The target is a toxin of the RelE/ParE family from an unclassified Alteromonas, and the sequence used may be a single domain of it. Toxins of this family are normally held in check by a partner antitoxin protein.

Target sequence: MRLISAKTIKDWGRSQAEKYVLLLHETLLQIANNPDIGRNRPELFEKAKSFPAQKHIVYYWQSESGIEIARILHQRMDSFSAFE

The binder is a small single-chain protein of 94 residues.

Starting binder sequence: MTVEENIEEFEKKARKLKEIFGNNIVYAKLIQITEKDAERAVEIFKKAGLPSSVEKKGDDINILFSDYENDEYYVVSKRGGKFFLSMILLAINQ

Folding the sequences together gives this model.
Amino acid sequence: MRLISAKTIKDWGRSQAEKYVLLLHETLLQIANNPDIGRNRPELFEKAKSFPAQKHIVYYWQSESGIEIARILHQRMDSFSAFE
Amino acid sequence: MTVEENIEEFEKKARKLKEIFGNNIVYAKLIQITEKDAERAVEIFKKAGLPSSVEKKGDDINILFSDYENDEYYVVSKRGGKFFLSMILLAINQ
């Protein structure tokens, strides 16, 4: 016996996450094949580049061990966060 | 670095990033690996009990392993006769 509603909702969310993962994998392969397609972002750190993907800009760089990518969802640094 | 060490380094970094950014972070790393490393990575993920799925198109293969508890995903990939490992933290739940 299974939890019908909770399991079903989880399975749909997992399916979407896995599809997104496979899209990211294909993006990483594209970058590996042509690492210069992104815009240089030296203001972040020396070898940083960026590439638009999904809703946010993907930051990536080549390292000694491979290609790394980070995407930080922009958390608004609004006036309320600055109180702290 | 061995493929085992690459996976361990990724896990440590992913868990740290998730602590800092919560469900507002996507982090990924792609490495090119040998066929033997690809076989070894598959063994590691199977021994960890990660659910998996396979995509095949001609000679190209993706094997996706999912660690839903940690929002960590691994793609062992054969593409154009070369082998790759993608390690992905996908922590975006709004």
């Amino acid at each position: 016996m299974r939890l019908i509603s909770a399991k079903t909702i989880k399975d749909w969310g997992r399916s979407q996450a896995e599809k997104y993962v496979l899209l990211l994998h294909e993006t990483l392969l594209q970058i590996a094949n042509n690492p210069d397609i992104g815009r240089n972002r030296p203001e972040l750190f020396e070898k940083a580049k960026s590439f638009p993907a999904q809703k946010h800009i993907v930051y990536y760089w080549q390292s000694e061990s491979g290609i790394e990518i980070a995407r930080i969802l922009h958390q608004r640094m609004d006036s309320f966060s600055a109180f702290e | 670095m061995t493929v085992e060490e690459n996976i361990e380094e990724f896990e440590k970094k992913a868990r740290k990033l998730k602590e800092i950014f919560g469900n507002n972070i996507v982090y990924a790393k792609l490495i090119q690996i040998t066929e033997k490393d690809a076989e070894r990575a598959v063994e590691i993920f199977k021994k960890a009990g990660l659910p998996s799925s396979v995509e095949k198109k001609g000679d190209d293969i993706n094997i996706l392993f999912s660690d839903y508890e940690n929002d960590e995903y691994y793609v062992v990939s054969k593409r154009g006769g070369k082998f790759f490992l993608s390690m992905i933290l996908l922590a975006i739940n709004q």

Every structure and every outcome described here is computed; none is measured in the laboratory. Whether any of these designs really binds is unknown.

In the starting model, the first strand of the binder runs beside a strand of the target. Backbone hydrogen bonds link the binder's Asn24, Val26, Ala28 and Leu30 to the target's Leu73, Arg71, Ile69 and Ile67. The later strands of the binder's sheet cover a target helix. There, the binder's Val75, Phe84 and Ile88 meet the target's Leu22, Leu24, His25 and Leu29, while binder Arg79 forms a salt bridge with target Glu26. Binder Leu64, Ser66 and Tyr68 gather around target Glu18, and binder Leu90 reaches Ala17, Tyr20 and Val21. On the binder's first helix, Lys13 pairs with target Glu68 and Phe21 rests against target Ile72. This starting model is the first working design.

## Ile25→Phe with Tyr27→Ile

Ile25→Phe plus Tyr27→Ile vs. the working design (predicted binding): a tie. Both positions lie on the binder's first strand. Tyr27 hydrogen-bonds to target Glu68 and covers Ala70; Ile27 makes only slight contact with Ile69 and Ala70. Ile25 sits against target Ile72, whereas Phe25 only grazes Arg71. Binder Phe21 also loses Ile72. These losses would suggest a weaker mutant, so the contacts do not explain the tie. The working design is unchanged.

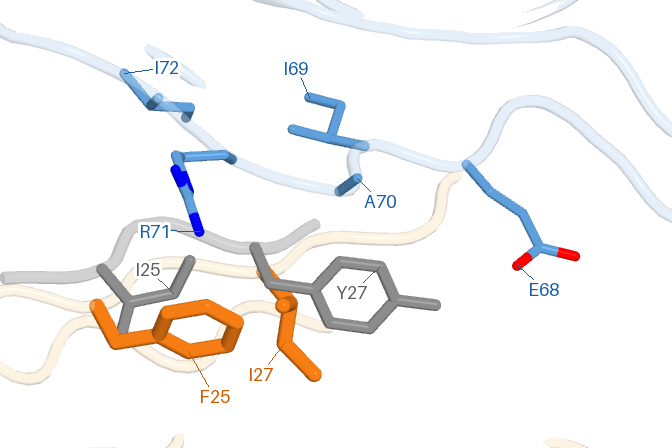
Ile25→Phe and Tyr27→Ile near target residues Glu68, Ile69, Ala70, Arg71 and Ile72, with the old side chains in gray, the new ones in orange and the target in blue. In every panel, a dashed line is a polar contact in that particular model; the description keeps to bonds found in a majority of the models.

## Lys29→Tyr

In simulations of the complex with the target, the Lys29→Tyr mutant is predicted to bind as favorably as the working design. Lys29, on the first strand, hydrogen-bonds to target Ser65 and lies along Glu68. Tyr29 keeps the hydrogen bond and spreads over Gly66, Ile67 and Glu68. Meanwhile, binder Asn24, Ile25 and Leu30 each give up a contact. The larger aromatic surface probably offsets the loss of a positive charge near Glu68. Lys29 stays in the working design.

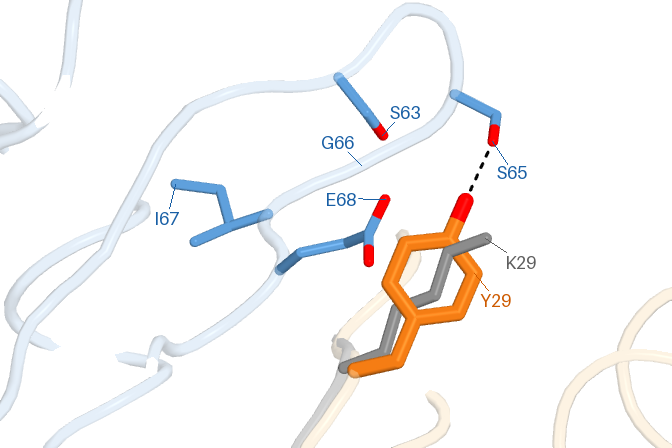
Lys29→Tyr beside target residues Ser63, Ser65, Gly66, Ile67 and Glu68.

## Asn62→His

Following Asn62→His, the target is predicted to be bound better than by the working design. Position 62 is on the binder's third strand, where Asn62 hydrogen-bonds to target His25. His62 shows no lasting contact of its own. Elsewhere, Phe21 gains target Ala82, and Tyr27 shifts from Ala70 towards Glu68. The listed contacts do not account for the gain, since the substitution gives up a hydrogen bond. His62 enters the working design.

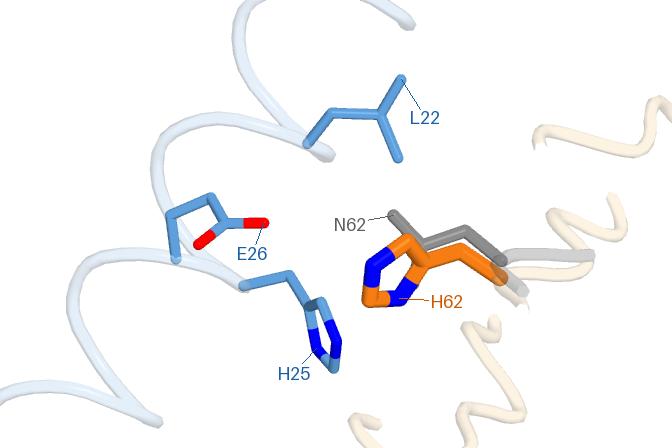
Asn62→His near target residues Leu22, His25 and Glu26.

## Ile92→Leu

Predicted affinity for the target after Ile92→Leu: reduced. Ile92 lies on the last strand and touches target Leu73. Leu92, equal in size and just as greasy, does not hold that contact. Binder Leu17 and Phe21 also lose Phe83 and Ala82, and Asn24 loses its backbone hydrogen bond with Leu73. The branching of the side chain, rather than its oiliness, seems to matter here. Ile92 is retained.

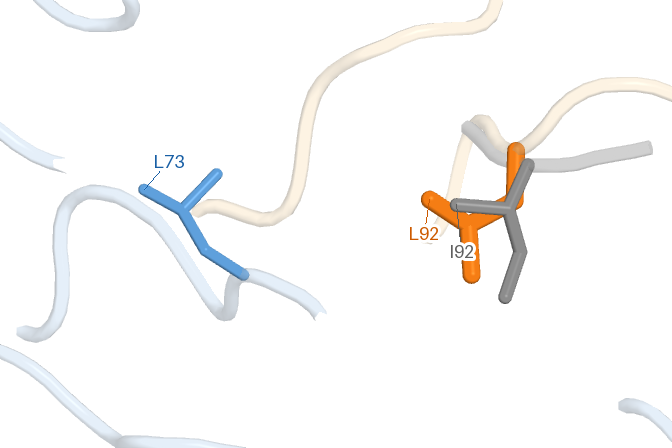
Ile92→Leu beside target residue Leu73.

## Leu30→Phe

Leu30→Phe vs. the working design (predicted binding): a tie. Leu30, at the end of the first strand, sits on target Leu28 and Leu29, and its backbone hydrogen-bonds with Ile67. Phe30 keeps all of this and adds contact with Ala32 and Ile67. The surface is nonpolar and appears to accept either side chain, with the extra contact bringing no predicted gain. Leu30 stays.

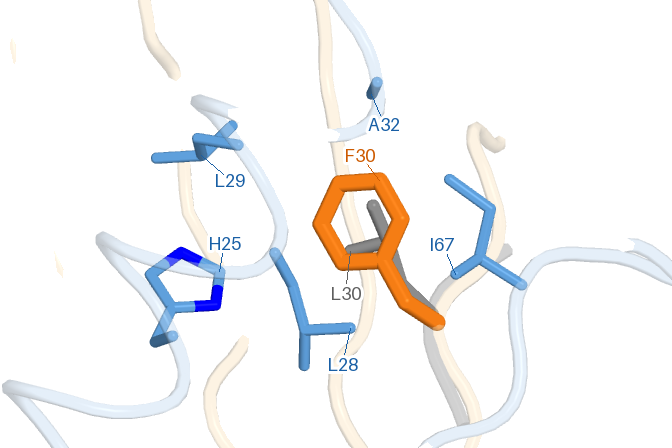
Leu30→Phe among target residues His25, Leu28, Leu29, Ala32 and Ile67.

## Lys29→Trp with Val75→Lys

In simulations of the complex with the target, the mutant carrying Lys29→Trp and Val75→Lys is predicted to bind far less favorably than the working design. Trp29 exchanges the hydrogen bond to target Ser65 for one to Glu68. On the fourth strand, Lys75 still touches His25 and also reaches Leu22. Binder Leu17 and Tyr27 both lose Phe83. A charged side chain against nonpolar Leu22 is a plausible cost, but the two substitutions are not separated, so neither can be blamed. Both are dropped.

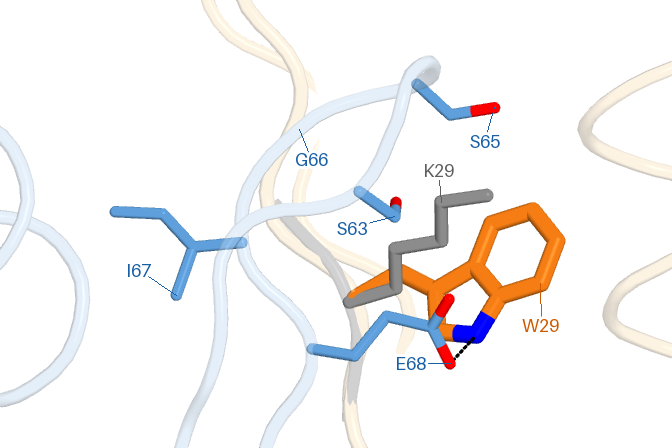
Lys29→Trp beside target residues Ser63, Ser65, Gly66, Ile67 and Glu68.

## Leu30→Val with Glu55→Leu

Following Leu30→Val and Glu55→Leu, the target is predicted to be bound as well as by the working design. Val30 keeps Leu28 and the backbone hydrogen bond with Ile67, gains side-chain contact with Ile67, and loses Leu29. Glu55, on the second strand, touches nothing on the target, and Leu55 only brushes Leu22. Binder Lys13 picks up Phe83, while Ile88 loses Leu24. Position 30 still has a nonpolar side chain on a nonpolar surface, which fits the small effect. The working design is unchanged.

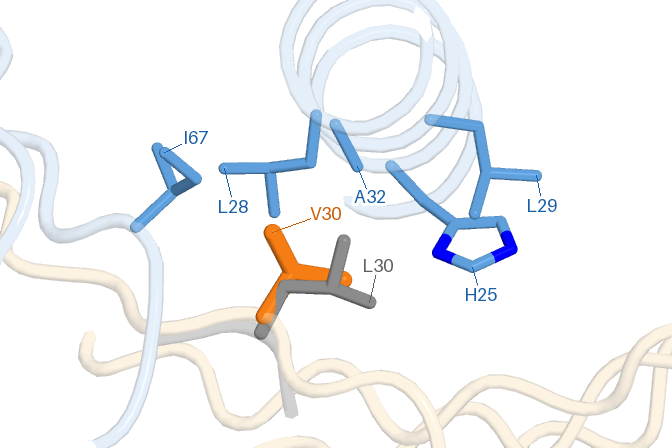
Leu30→Val among target residues His25, Leu28, Leu29, Ala32 and Ile67.

## Phe21→Asn with Ile25→Val

Predicted affinity for the target after Phe21→Asn and Ile25→Val: unchanged. Phe21, on the first helix, covers target Ile72, Ser79 and Ala82; Asn21 makes only slight contact with Ile72 and Ser79. Ile25 and Val25 both touch Arg71 and Ile72 lightly, with Val25 losing Phe83. So much lost aromatic surface would be expected to cost something, and the contacts do not show what compensates. Phe21 and Ile25 remain.

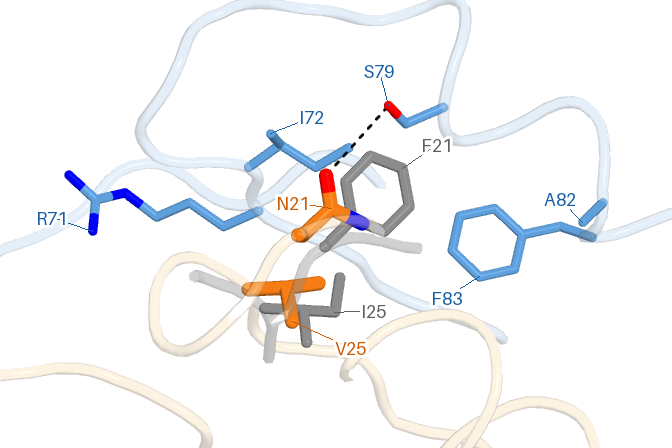
Phe21→Asn and Ile25→Val near target residues Arg71, Ile72, Ser79, Ala82 and Phe83.

## His62→Ile

His62→Ile vs. the working design (predicted binding): advantage to the working design. His62 makes no lasting contact, while Ile62 lightly touches target Leu22 and Glu26, and binder Ser77 gains His25. The mutant therefore ranks lower despite slightly more contact. A greasy side chain has little to offer charged Glu26, which may be part of the reason. His62 is kept.

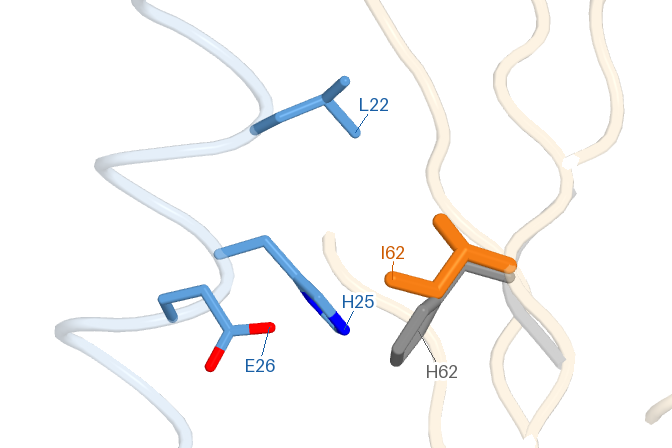
His62→Ile near target residues Leu22, His25 and Glu26.

## Arg79→Glu

In simulations of the complex with the target, the Arg79→Glu mutant is predicted to bind less favorably than the working design. Arg79, on the fourth strand, forms a salt bridge with target Glu26. Glu79 places a second negative charge close to the first, although it does touch Leu29. Repulsion between like charges, in place of attraction, is the likely cause. Arg79 stays.

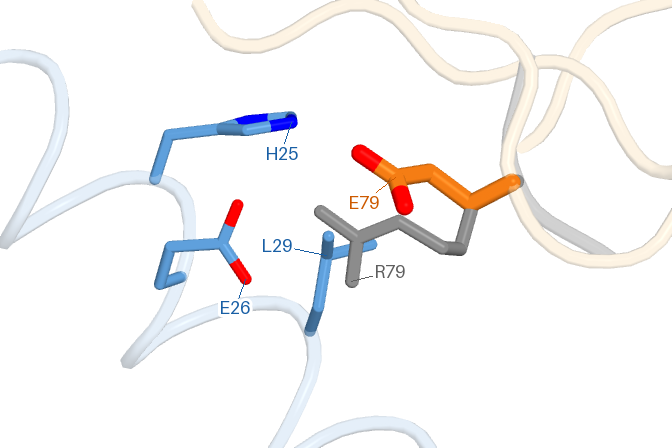
Arg79→Glu beside target residues His25, Glu26 and Leu29.

## Arg79→Ser

Following Arg79→Ser, the target is predicted to be bound worse than by the working design. Ser79 is short and uncharged, and it makes no lasting contact with the target. Binder Lys57 takes up a salt bridge with Glu26, and Phe21 and Ile25 gain contacts with Gln75 and Phe83, but these do not make up the difference. The loss probably reflects the missing charge and reach at position 79 itself. Arg79 again stays.

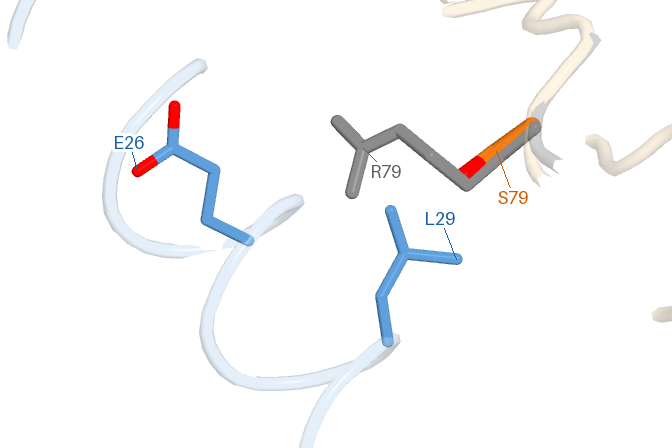
Arg79→Ser beside target residues Glu26 and Leu29.

## Val26→Ile with Arg79→Lys

Predicted affinity for the target after Val26→Ile and Arg79→Lys: reduced. Ile26, on the first strand, keeps Tyr20 and the backbone hydrogen bond with Arg71, and adds side-chain contact with Arg71. Lys79 keeps the salt bridge with Glu26 and touches Leu29. Nothing visible is lost, so the contacts do not explain the result, and the pairing leaves open which substitution is responsible. Val26 and Arg79 are retained.

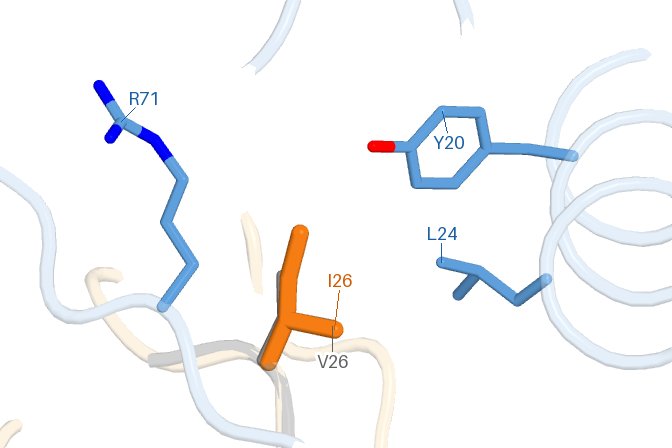
Val26→Ile near target residues Tyr20, Leu24 and Arg71.

## Asn6→Gln with Ile20→Lys

Asn6→Gln plus Ile20→Lys vs. the working design (predicted binding): advantage to the mutant. Both positions are on the first helix, at the margin of the contact area. Asn6 and Gln6 each graze target Ser65. Ile20 grazes Ala82, and Lys20 grazes both Ser81 and Ala82. Binder Lys13 gains Phe83. A charged side chain may suit such a lightly covered spot better than a greasy one, but the pair cannot be split. Gln6 and Lys20 both join His62 in the working design.

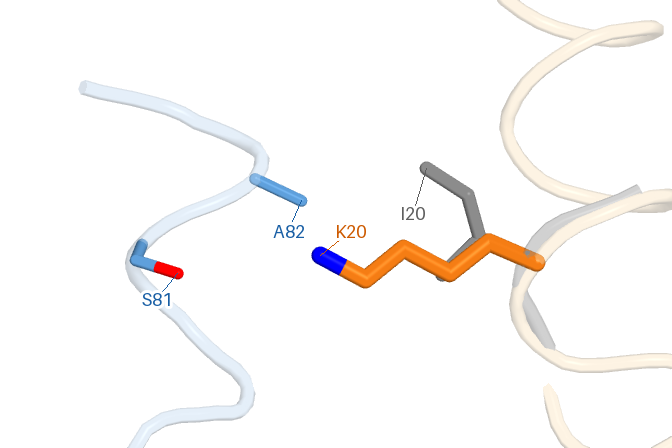
Ile20→Lys near target residues Ser81 and Ala82.

## Ala28→Gly

In simulations of the complex with the target, the Ala28→Gly mutant is predicted to bind more favorably than the working design. Position 28 is in the middle of the first strand, and its backbone hydrogen bond with target Ile69 is present before and after. Binder Val26 gains contact with Arg71. Removing a methyl group may let the two strands settle slightly closer, though the contacts offer only modest support for this. Gly28 enters the working design.

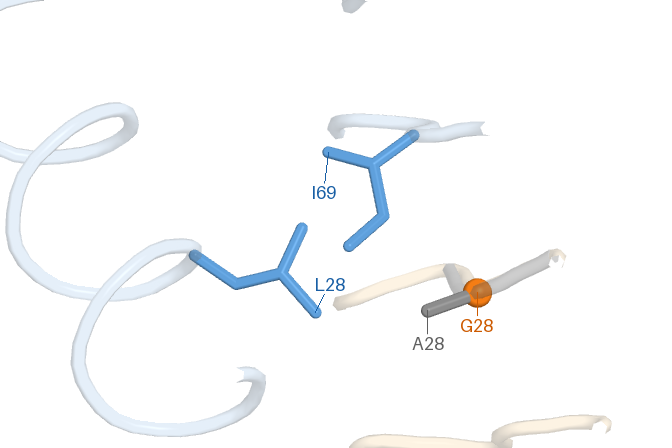
Ala28→Gly beside target residues Leu28 and Ile69.

## Gln6→Val with Ser86→Glu

Following Gln6→Val and Ser86→Glu, the target is predicted to be bound as well as by the working design. Val6 loses the slight contact with target Ser65. On the last strand, Ser86 hydrogen-bonds to His25; the side chain of Glu86 instead bonds to the His25 backbone and also touches Leu28. Tyr73 gains Glu18, while Leu90 loses Val21. Gains and losses appear to balance. Gln6 and Ser86 stay.

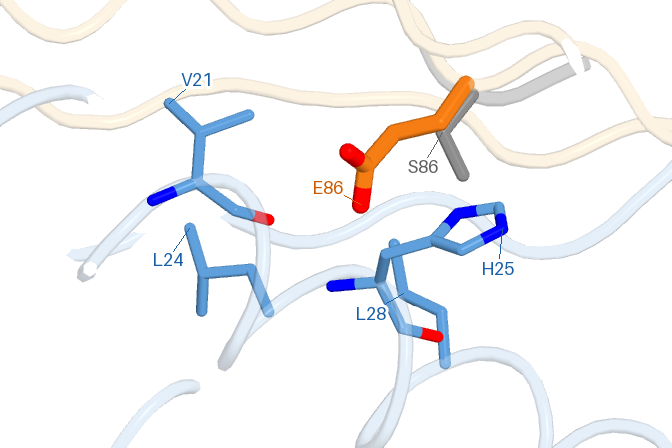
Ser86→Glu near target residues Val21, Leu24, His25 and Leu28.

## Phe84→Val

Predicted affinity for the target after Phe84→Val: unchanged. Phe84, on the last strand, sits against target Leu29, and the smaller Val84 does the same. A nonpolar partner for Leu29 seems to be enough, with or without an aromatic ring. Phe84 stays.

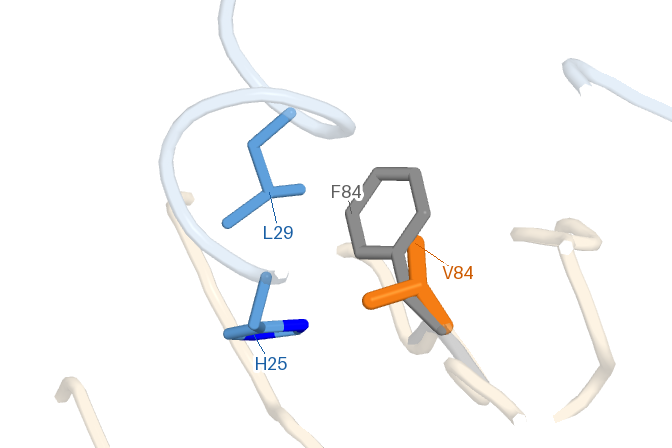
Phe84→Val beside target residues His25 and Leu29.

## Glu72→Phe with Phe84→Tyr

Glu72→Phe plus Phe84→Tyr vs. the working design (predicted binding): a tie. Position 72, on the fourth strand, has no lasting contact with the target as Glu or as Phe. Tyr84 keeps the contact with Leu29, its ring still covering that nonpolar side chain, which is consistent with so little change. The working design keeps Glu72 and Phe84.

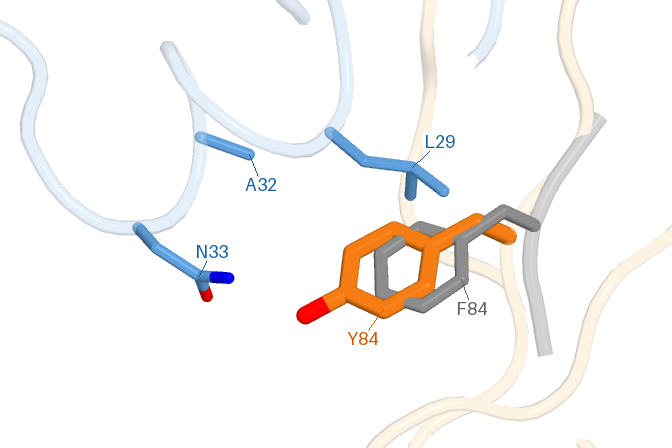
Phe84→Tyr near target residues Leu29, Ala32 and Asn33.

## Phe21→Leu with Tyr27→Met

In simulations of the complex with the target, the mutant carrying Phe21→Leu and Tyr27→Met is predicted to bind less favorably than the working design. Leu21 keeps target Ala82 but loses Ile72. Met27 keeps Phe83 but loses both the hydrogen bond to Glu68 and the contact with it. Met cannot replace the polar group of Tyr, a likely contributor, although the two substitutions are not separated. Phe21 and Tyr27 are retained.

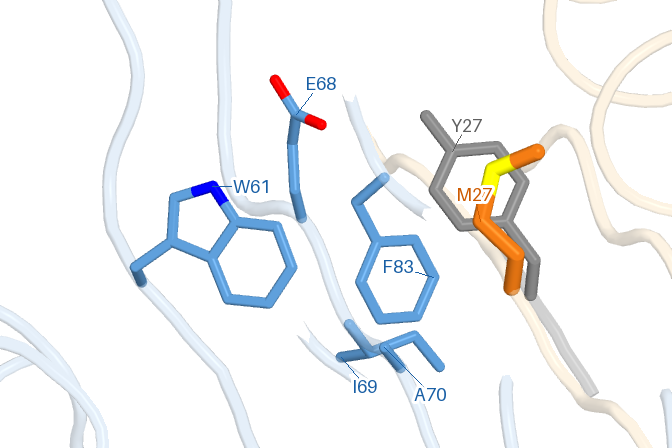
Tyr27→Met near target residues Trp61, Glu68, Ile69, Ala70 and Phe83.

## The final design and what the target favors

The best design overall is the one that carries Asn6→Gln, Ile20→Lys, Ala28→Gly and Asn62→His. It is predicted to bind far better than the starting design, and its modelled interface is confident.

Final binder sequence: MTVEEQIEEFEKKARKLKEKFGNNIVYGKLIQITEKDAERAVEIFKKAGLPSSVEKKGDDIHILFSDYENDEYYVVSKRGGKFFLSMILLAINQ

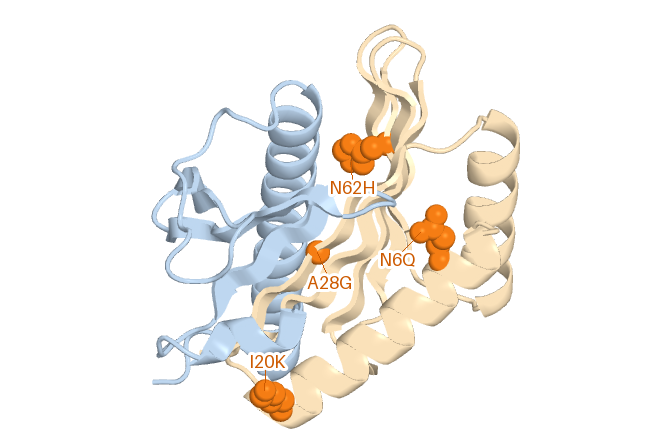
The whole final complex, with the target in pale blue, the binder in pale orange and the side chains that differ from the start as orange spheres.

The predictions favor a binder that lays an edge strand along target residues 67 to 73 and a sheet face over the target helix around Leu22, His25, Glu26 and Leu29. On the edge strand, the backbone hydrogen bonds persist through nearly every mutant. Small is preferred at position 28, where Gly outranks Ala. Position 30 needs a nonpolar side chain, and Leu, Phe and probably Val serve about equally.

The clearest demand is at position 79, which faces target Glu26. Arg is favored there, Glu and Ser each rank lower alone, and Lys ranks lower only in company with Val26→Ile, so its own effect is uncertain. An acidic residue facing Glu26 is best avoided. At position 62, His is preferred to both Asn and Ile, for reasons the contacts do not reveal. Position 92 favors Ile over Leu beside Leu73. Position 84 needs only a nonpolar surface against Leu29, which Phe and Val provide equally well.

Other lessons stay provisional. Position 29 accepts Lys or Tyr; Trp appears only alongside Val75→Lys, in the mutant with the largest predicted loss, so that combination is one to avoid. Gln6 and Lys20 help as a pair, with the share of each unknown. Phe21 and Tyr27 make broad contacts, yet each is replaced without predicted loss in one pair and with loss in another, so their importance is unsettled. Leu64, Ser66, Tyr68 and Leu90 also line the modelled interface, but no substitution tests them.